The target is ribosome-binding factor A from Chlorobaculum parvum, a bacterial protein that helps the small ribosomal subunit mature. The site spans its beta strands, a neighboring loop and the flanking helices, and the binder is an 89-residue helical miniprotein.

Target sequence: MSIRTEKVASLLQRELSAIFEKELPRSGPLATVTEVKVTADLGIARVYVSIIGSEAQRAELMEFLHTETKALRKILSSKIRNQFRRIPELEFYEDRLFEQANRIEELLKSVRRGPAEEQL

Starting binder: SEEEERWRRINELYYRYQGLVREARDLDEALRKVREAVRELREVSPDYAPVVAMLLFHAYMFDAERRGGPFDSEEIKELALEEFARILQ

The predicted pose of the binder on its target:
Amino acid sequence: MSIRTEKVASLLQRELSAIFEKELPRSGPLATVTEVKVTADLGIARVYVSIIGSEAQRAELMEFLHTETKALRKILSSKIRNQFRRIPELEFYEDRLFEQANRIEELLKSVRRGPAEEQL
Amino acid sequence: SEEEERWRRINELYYRYQGLVREARDLDEALRKVREAVRELREVSPDYAPVVAMLLFHAYMFDAERRGGPFDSEEIKELALEEFARILQ
Repeated sequence: MSIRTEKVASLLQRELSAIFEKELPRSGPLATVTEVKVTADLGIARVYVSIIGSEAQRAELMEFLHTETKALRKILSSKIRNQFRRIPELEFYEDRLFEQANRIEELLKSVRRGPAEEQL
Repeated sequence: SEEEERWRRINELYYRYQGLVREARDLDEALRKVREAVRELREVSPDYAPVVAMLLFHAYMFDAERRGGPFDSEEIKELALEEFARILQ
């Protein structure tokens, strides 16, 4: 990813994170943007979201993001329109940060002192 | 319900500490705030660990932003999970 696309991706990540904080209900699952990948032509932004909640809550939030993509892009546009001539189209994907953390926690509960020590 | 109230308390703590982590002047301060959050979250729910991982992600993310980004998201996630393992032992 080029320096220009990296800077765009970082800006989108910050702004989408702020939108999530403001627009998502405080009683629902916790969600944060963990990564944004932007195509070289700046046409598409692939937004990866980490979600803490039940399986049903995670599925419901992903459905909401897919259904409300256009509305979310419009909010994003209103916040950054002076910085971009054209806002990328948004695509939302689930990131597995939460599952990786659970795997580490379960490993530690088996009373082991870190997997690297055991694997060496 | 008890589960609903627990979830509401977790959300409150998460947003409070996310804000404190965002306002931290450096990584050391941010990580101290996360350790404080662990103490409070642990008393609310046995399933607090994923929330800690998410707060650590923010700690490293905001630190990278303070240092002038851009940042490598894979590196941020790796740093967060490495510290997560240290905090949980």

Every structure and outcome here is a prediction, with no measured affinity behind it. Each variant changes the binder and is compared with the parent sequence, meaning the best design so far.

## Position 15

Problem: What does Y15T do in the binder's first helix?

Solution: Predicted binding is about the same, so Y15 stays. Tyrosine rests against target R26 and L30, while threonine only grazes R26, suggesting the ring adds little.

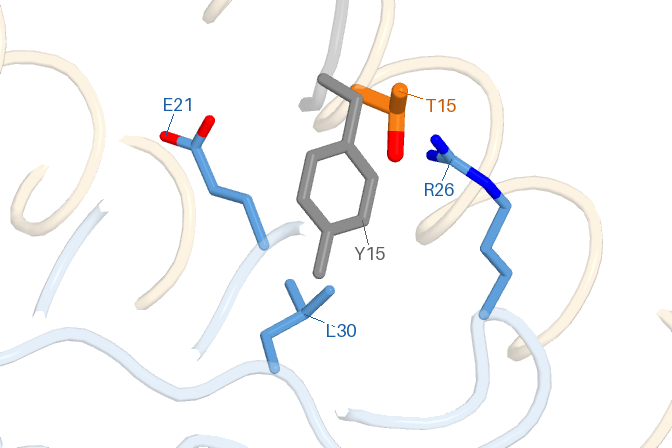
Y15T near target E21, R26 and L30, with the old side chain gray, the new one orange and target residues blue. Here and below, any dashes link polar atoms that lie close in one sampled model; a bond that most other predictions lack is treated as absent in the text.

## Position 22

Problem: Does R22K, which keeps the positive charge, matter?

Solution: It is computed to be neutral and is not kept. The salt bridge to target E21 disappears and lysine finds no lasting partner, so that bridge appears dispensable.

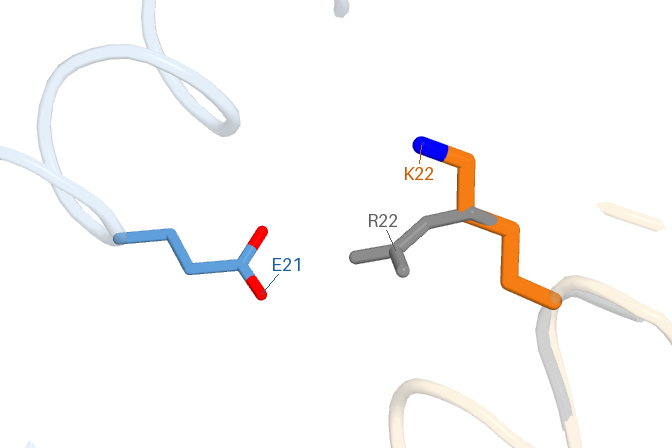
R22K beside target E21.

## Position 58

Problem: How does H58Y fare in the binder's third helix?

Solution: Predicted affinity holds level, and H58 stays. Tyrosine retains histidine's hydrogen bond to target T32 and adds others to Q13, S17 and the V33 backbone. Extra hydrogen bonds may gain little when they replace bonds to water.

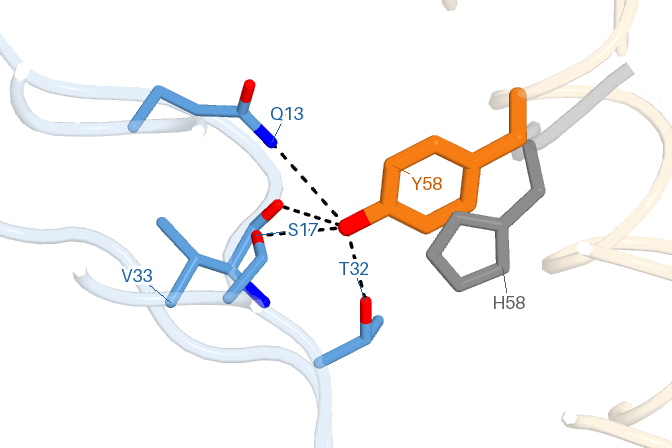
H58Y with target Q13, S17, T32 and V33.

## Positions 7 and 84

Problem: What follows from W7T + F84R, at opposite ends of the chain?

Solution: The variant is predicted to bind more tightly and becomes the parent sequence. Threonine gives up tryptophan's contacts with target P29 and I52. In the binder's fourth helix, F84 lay against target A101 and I104; arginine instead hydrogen-bonds to N102 and forms a salt bridge with E105. These polar links may outweigh the lost packing, though neither change is tested alone.

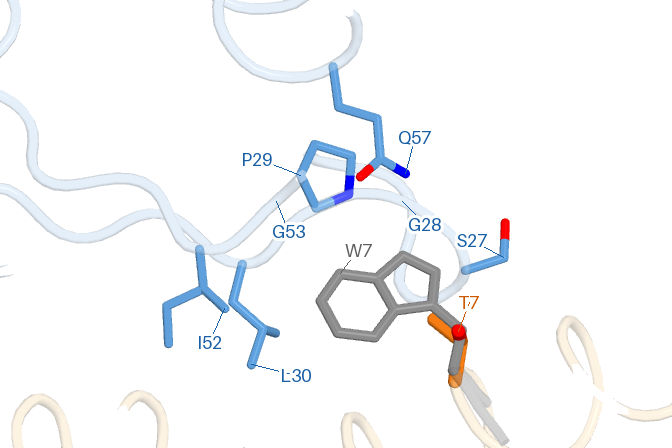
W7T near target S27, P29 and I52.

## Positions 11 and 18

Problem: What does N11W + Q18K do to the first helix's interface?

Solution: The pair is predicted to destabilize the complex and is dropped. Like asparagine, W11 hydrogen-bonds to the target backbone at R26 and G28, and K18 gains a salt bridge to target E21. Tryptophan may be too bulky for the loop, though the distant bridge from binder R84 to target E105 also disappears.

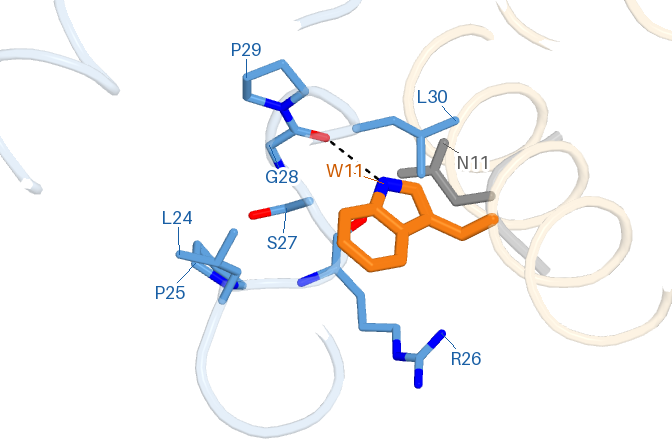
N11W against the target stretch from L24 to L30.

## Positions 65 and 81

Problem: How does the complex respond to E65D + L81W?

Solution: Binding is predicted to be far weaker, so neither is kept. Aspartate preserves glutamate's salt bridge to target R14. L81 sits against target F98 and A101, whereas tryptophan leaves F98 and meets A101, N102 and E105. A large ring may fit poorly there, but E65D could share the blame.

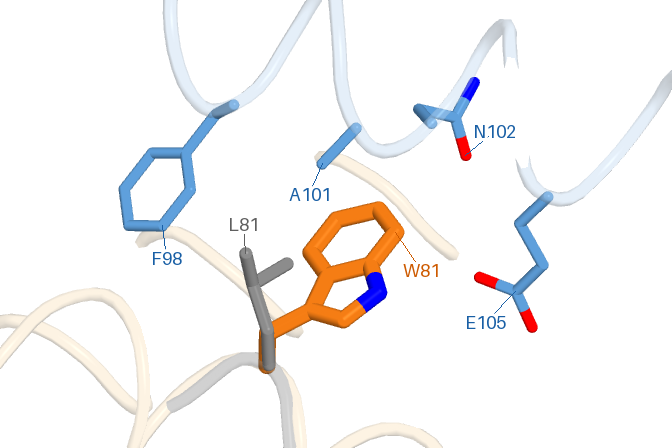
L81W with target F98, A101, N102 and E105.

## Position 11

Problem: What happens when N11Q lengthens the side chain by one carbon?

Solution: The change is computed to be unfavorable, and N11 stays. Glutamine still bonds to the backbone of target R26 and G28, but binder V51 loses target I52 and binder R84 loses its salt bridge. The longer reach may shift how the binder sits.

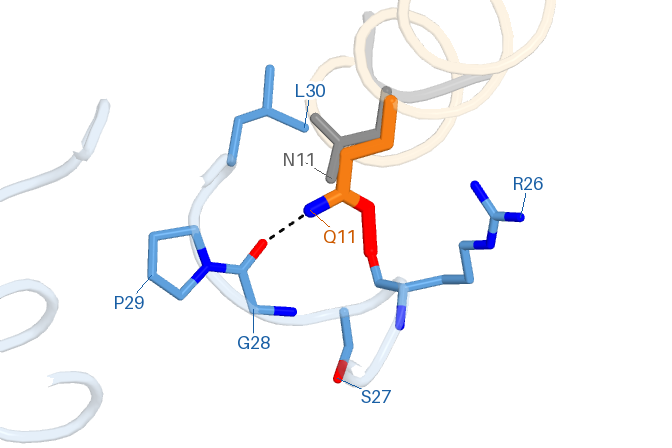
N11Q beside target R26, S27, G28 and L30.

## Positions 10 and 84

Problem: What is the effect of I10V + R84L?

Solution: This variant is predicted to bind slightly more weakly and is set aside. Position 10 has little target contact either way. Leucine touches target A101 but cannot reproduce arginine's polar links to N102 and E105, a plausible source of the small loss.

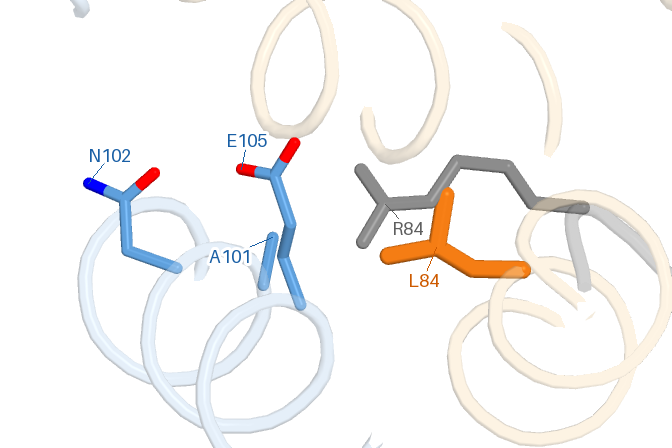
R84L with target A101, N102 and E105.

## Position 50

Problem: How does P50L play out early in the third helix?

Solution: It is predicted to destabilize the complex, so proline remains. Leucine keeps proline's contacts with target I52 and N102 and adds F98, which does not explain the result. Proline's rigid backbone may help position the helix.

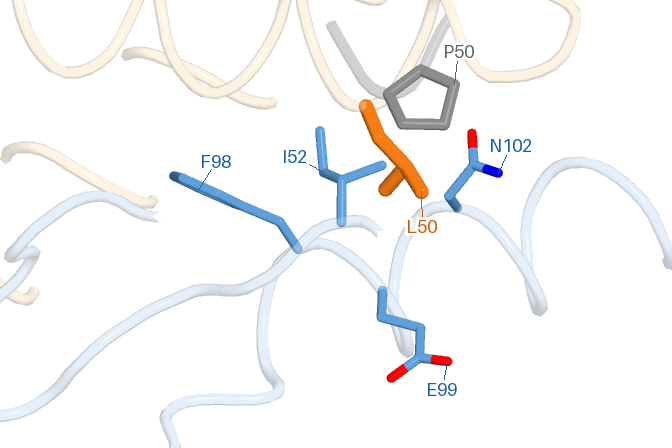
P50L among target I52, F98 and N102.

## Position 73

Problem: Does S73H make a difference in the fourth helix?

Solution: Computed binding is essentially unchanged, and S73 stays. Both residues lie against target E35, and the larger ring finds no new partner.

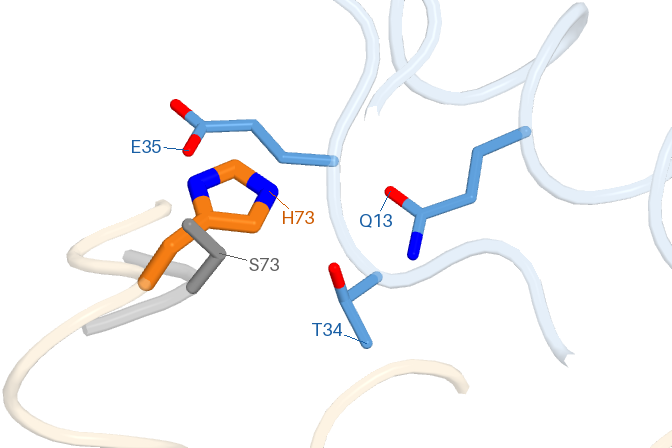
S73H near target Q13, T34 and E35.

## Positions 18 and 58

Problem: What comes of Q18A + H58K?

Solution: The pair is computed to be neutral and is not carried forward. Alanine loses only a glancing contact with target E21. Lysine keeps the hydrogen bond to target T32 and adds a salt bridge to E21, again suggesting that pairing with E21 is worth little.

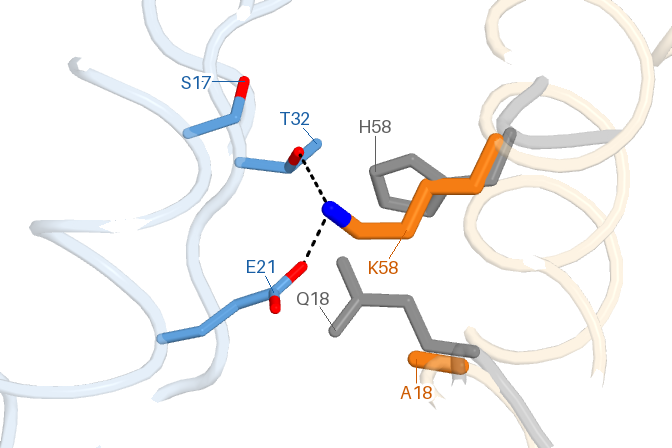
Q18A + H58K with target S17, E21 and T32.

## Positions 50 and 58

Problem: How do the small polar residues of P50T + H58N fare?

Solution: The variant is predicted to bind more weakly, leaving the parent sequence in place. Threonine still touches target I52 and hydrogen-bonds to N102, while asparagine loses histidine's bond to target T32. Losing that bond, proline's rigidity or both could be responsible.

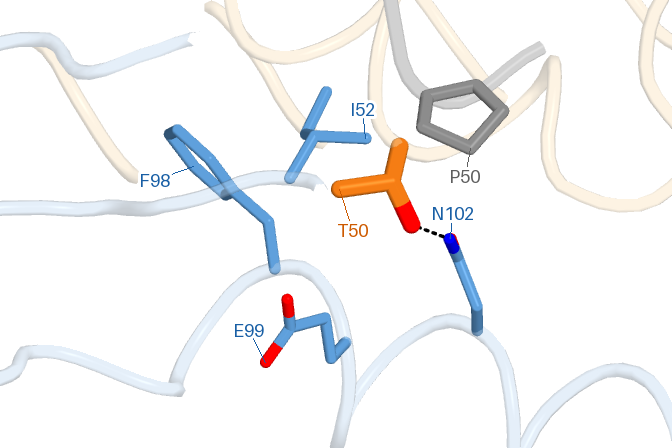
P50T near target I52, F98 and N102.

## Positions 7 and 22

Problem: What does T7W + R22K do with R84 in place?

Solution: It is predicted to stabilize the complex slightly, and both changes enter the parent sequence. Where threonine only brushes target S27, tryptophan covers S27, G28, P29, I52 and G53. K22 again gives up the bridge to target E21. Since R22K alone was neutral earlier, tryptophan's packing is the likelier contributor.

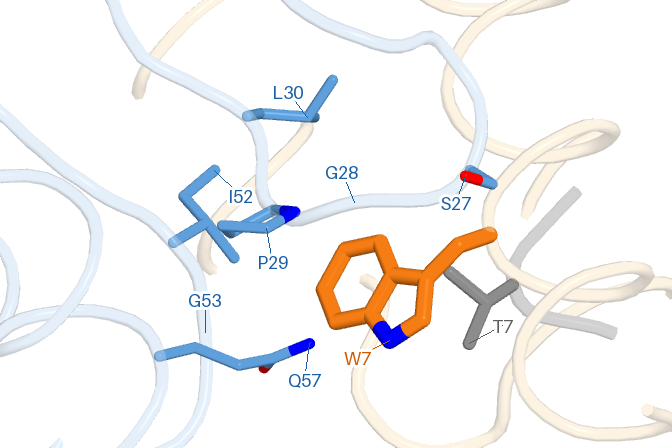
T7W with target S27, G28, P29, I52 and G53.

## Positions 4 and 65

Problem: What if E4L + E65L replaces two glutamates with leucines?

Solution: The combination is computed to be unfavorable and is dropped. Position 4 loses its contact with target S27. L65 lies against target S10 and R14 but cannot form glutamate's salt bridge to R14. These polar surroundings may suit leucine poorly.

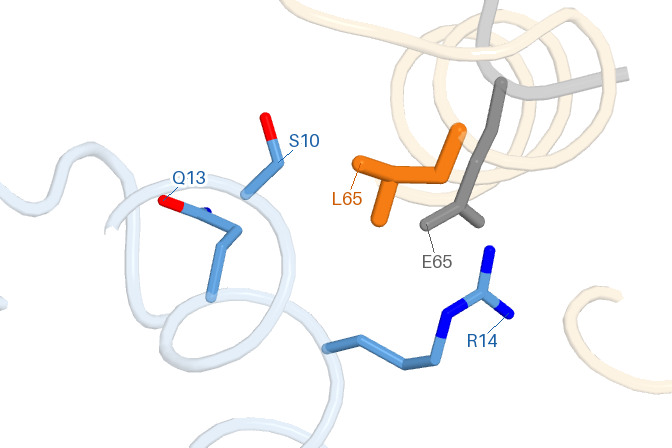
E65L beside target S10, Q13 and R14.

## Position 54

Problem: What does M54F do where the third helix crosses the target's strands?

Solution: The variant is predicted to bind more tightly and becomes the parent sequence. Methionine contacts target T32, S50 and I52; phenylalanine keeps these and also reaches L30, A31, I51 and F98. Its broad, rigid ring probably fills this largely nonpolar patch more completely.

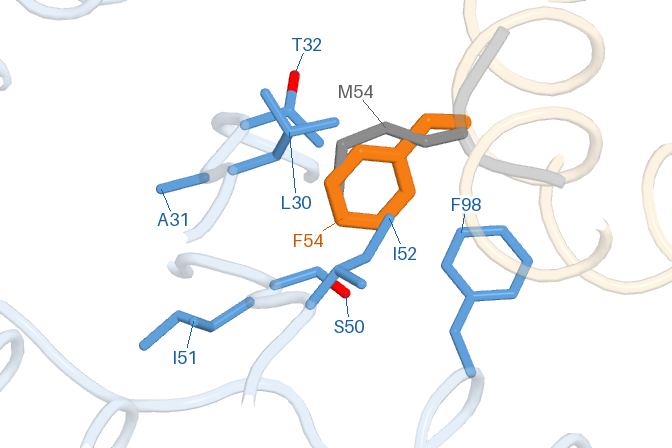
M54F among target L30, A31, T32, S50, I51, I52 and F98.

## Position 11 again

Problem: How does N11Y sit with the target's loop?

Solution: Weaker binding is predicted, so N11 stays. Tyrosine bonds to the target backbone at G28, P29 and L30 but loses the bond to R26, and binder W7 slips off target S27 and G28. As with glutamine and tryptophan, a larger residue may disturb the fit.

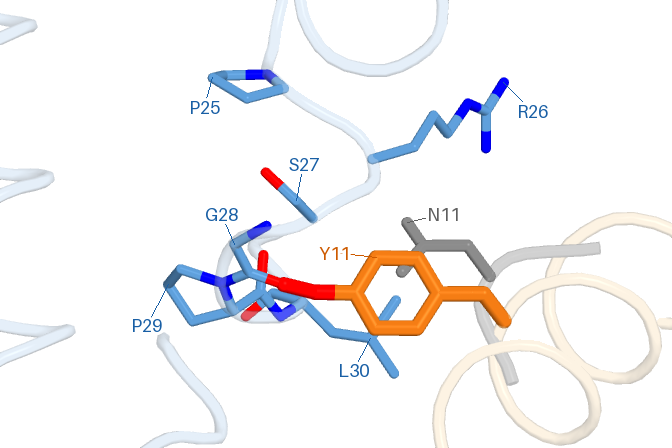
N11Y along the target stretch from P25 to L30.

## Positions 53 and 54

Problem: What results from the adjacent changes A53L + F54M?

Solution: They are predicted to destabilize the complex greatly and are not kept. Leucine adds target L97 to alanine's contact with F98, while methionine loses the ring's contacts with target S50 and I51. Undoing M54F probably costs something, and leucine may also crowd the target helix.

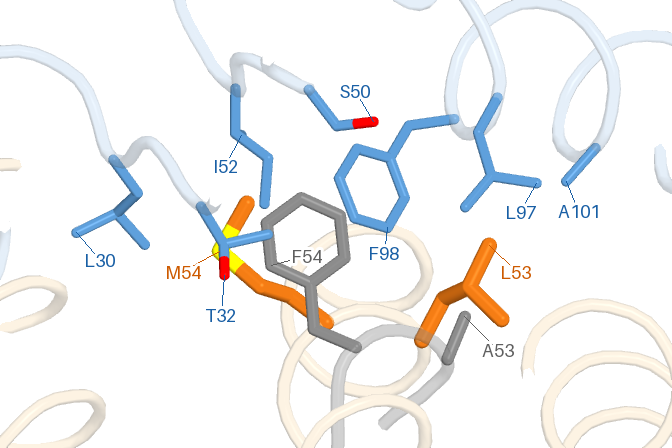
A53L + F54M with target L30, T32, S50, I52, L97 and F98.

## What the predictions favor

The best design is the M54F variant, which carries R22K + M54F + F84R relative to the start. It is predicted to bind far more tightly than the starting binder, with a confidently modelled interface.

Final binder: SEEEERWRRINELYYRYQGLVKEARDLDEALRKVREAVRELREVSPDYAPVVAFLLFHAYMFDAERRGGPFDSEEIKELALEERARILQ

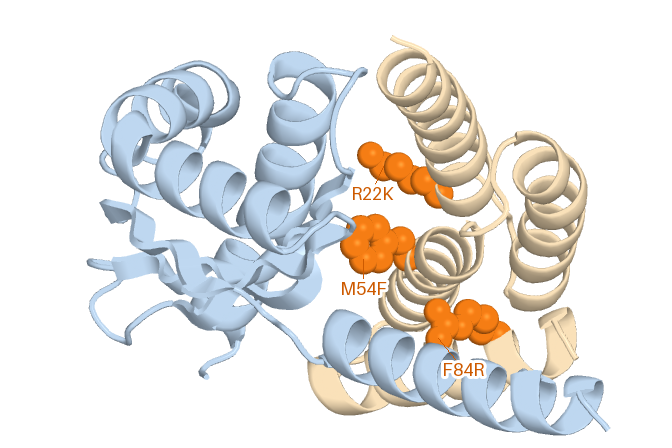
The final complex, with the target pale blue, the binder pale orange and side chains that differ from the start as orange spheres.

At the center, the predictions favor an aromatic ring, binder F54, over target L30, I52 and F98. Along the target's loop they favor compact N11, bonded to the R26 and G28 backbone, and more tentatively the broad ring of W7. Against the target helix bearing F98, they favor rigid P50 and, judging from paired changes, small A53, aliphatic L81 and positively charged R84 facing target E105.

Binder position 58 tolerates several side chains that hydrogen-bond to target T32, while the changes tried at 15, 22 and 73 matter little. The predictions argue against enlarging N11 or replacing P50 and, less certainly, against adding bulk at 53 or 81 or putting leucine at 4 and 65. Added contacts alone are a poor guide: this target appears to reward side chains whose size and polarity match the surface they meet.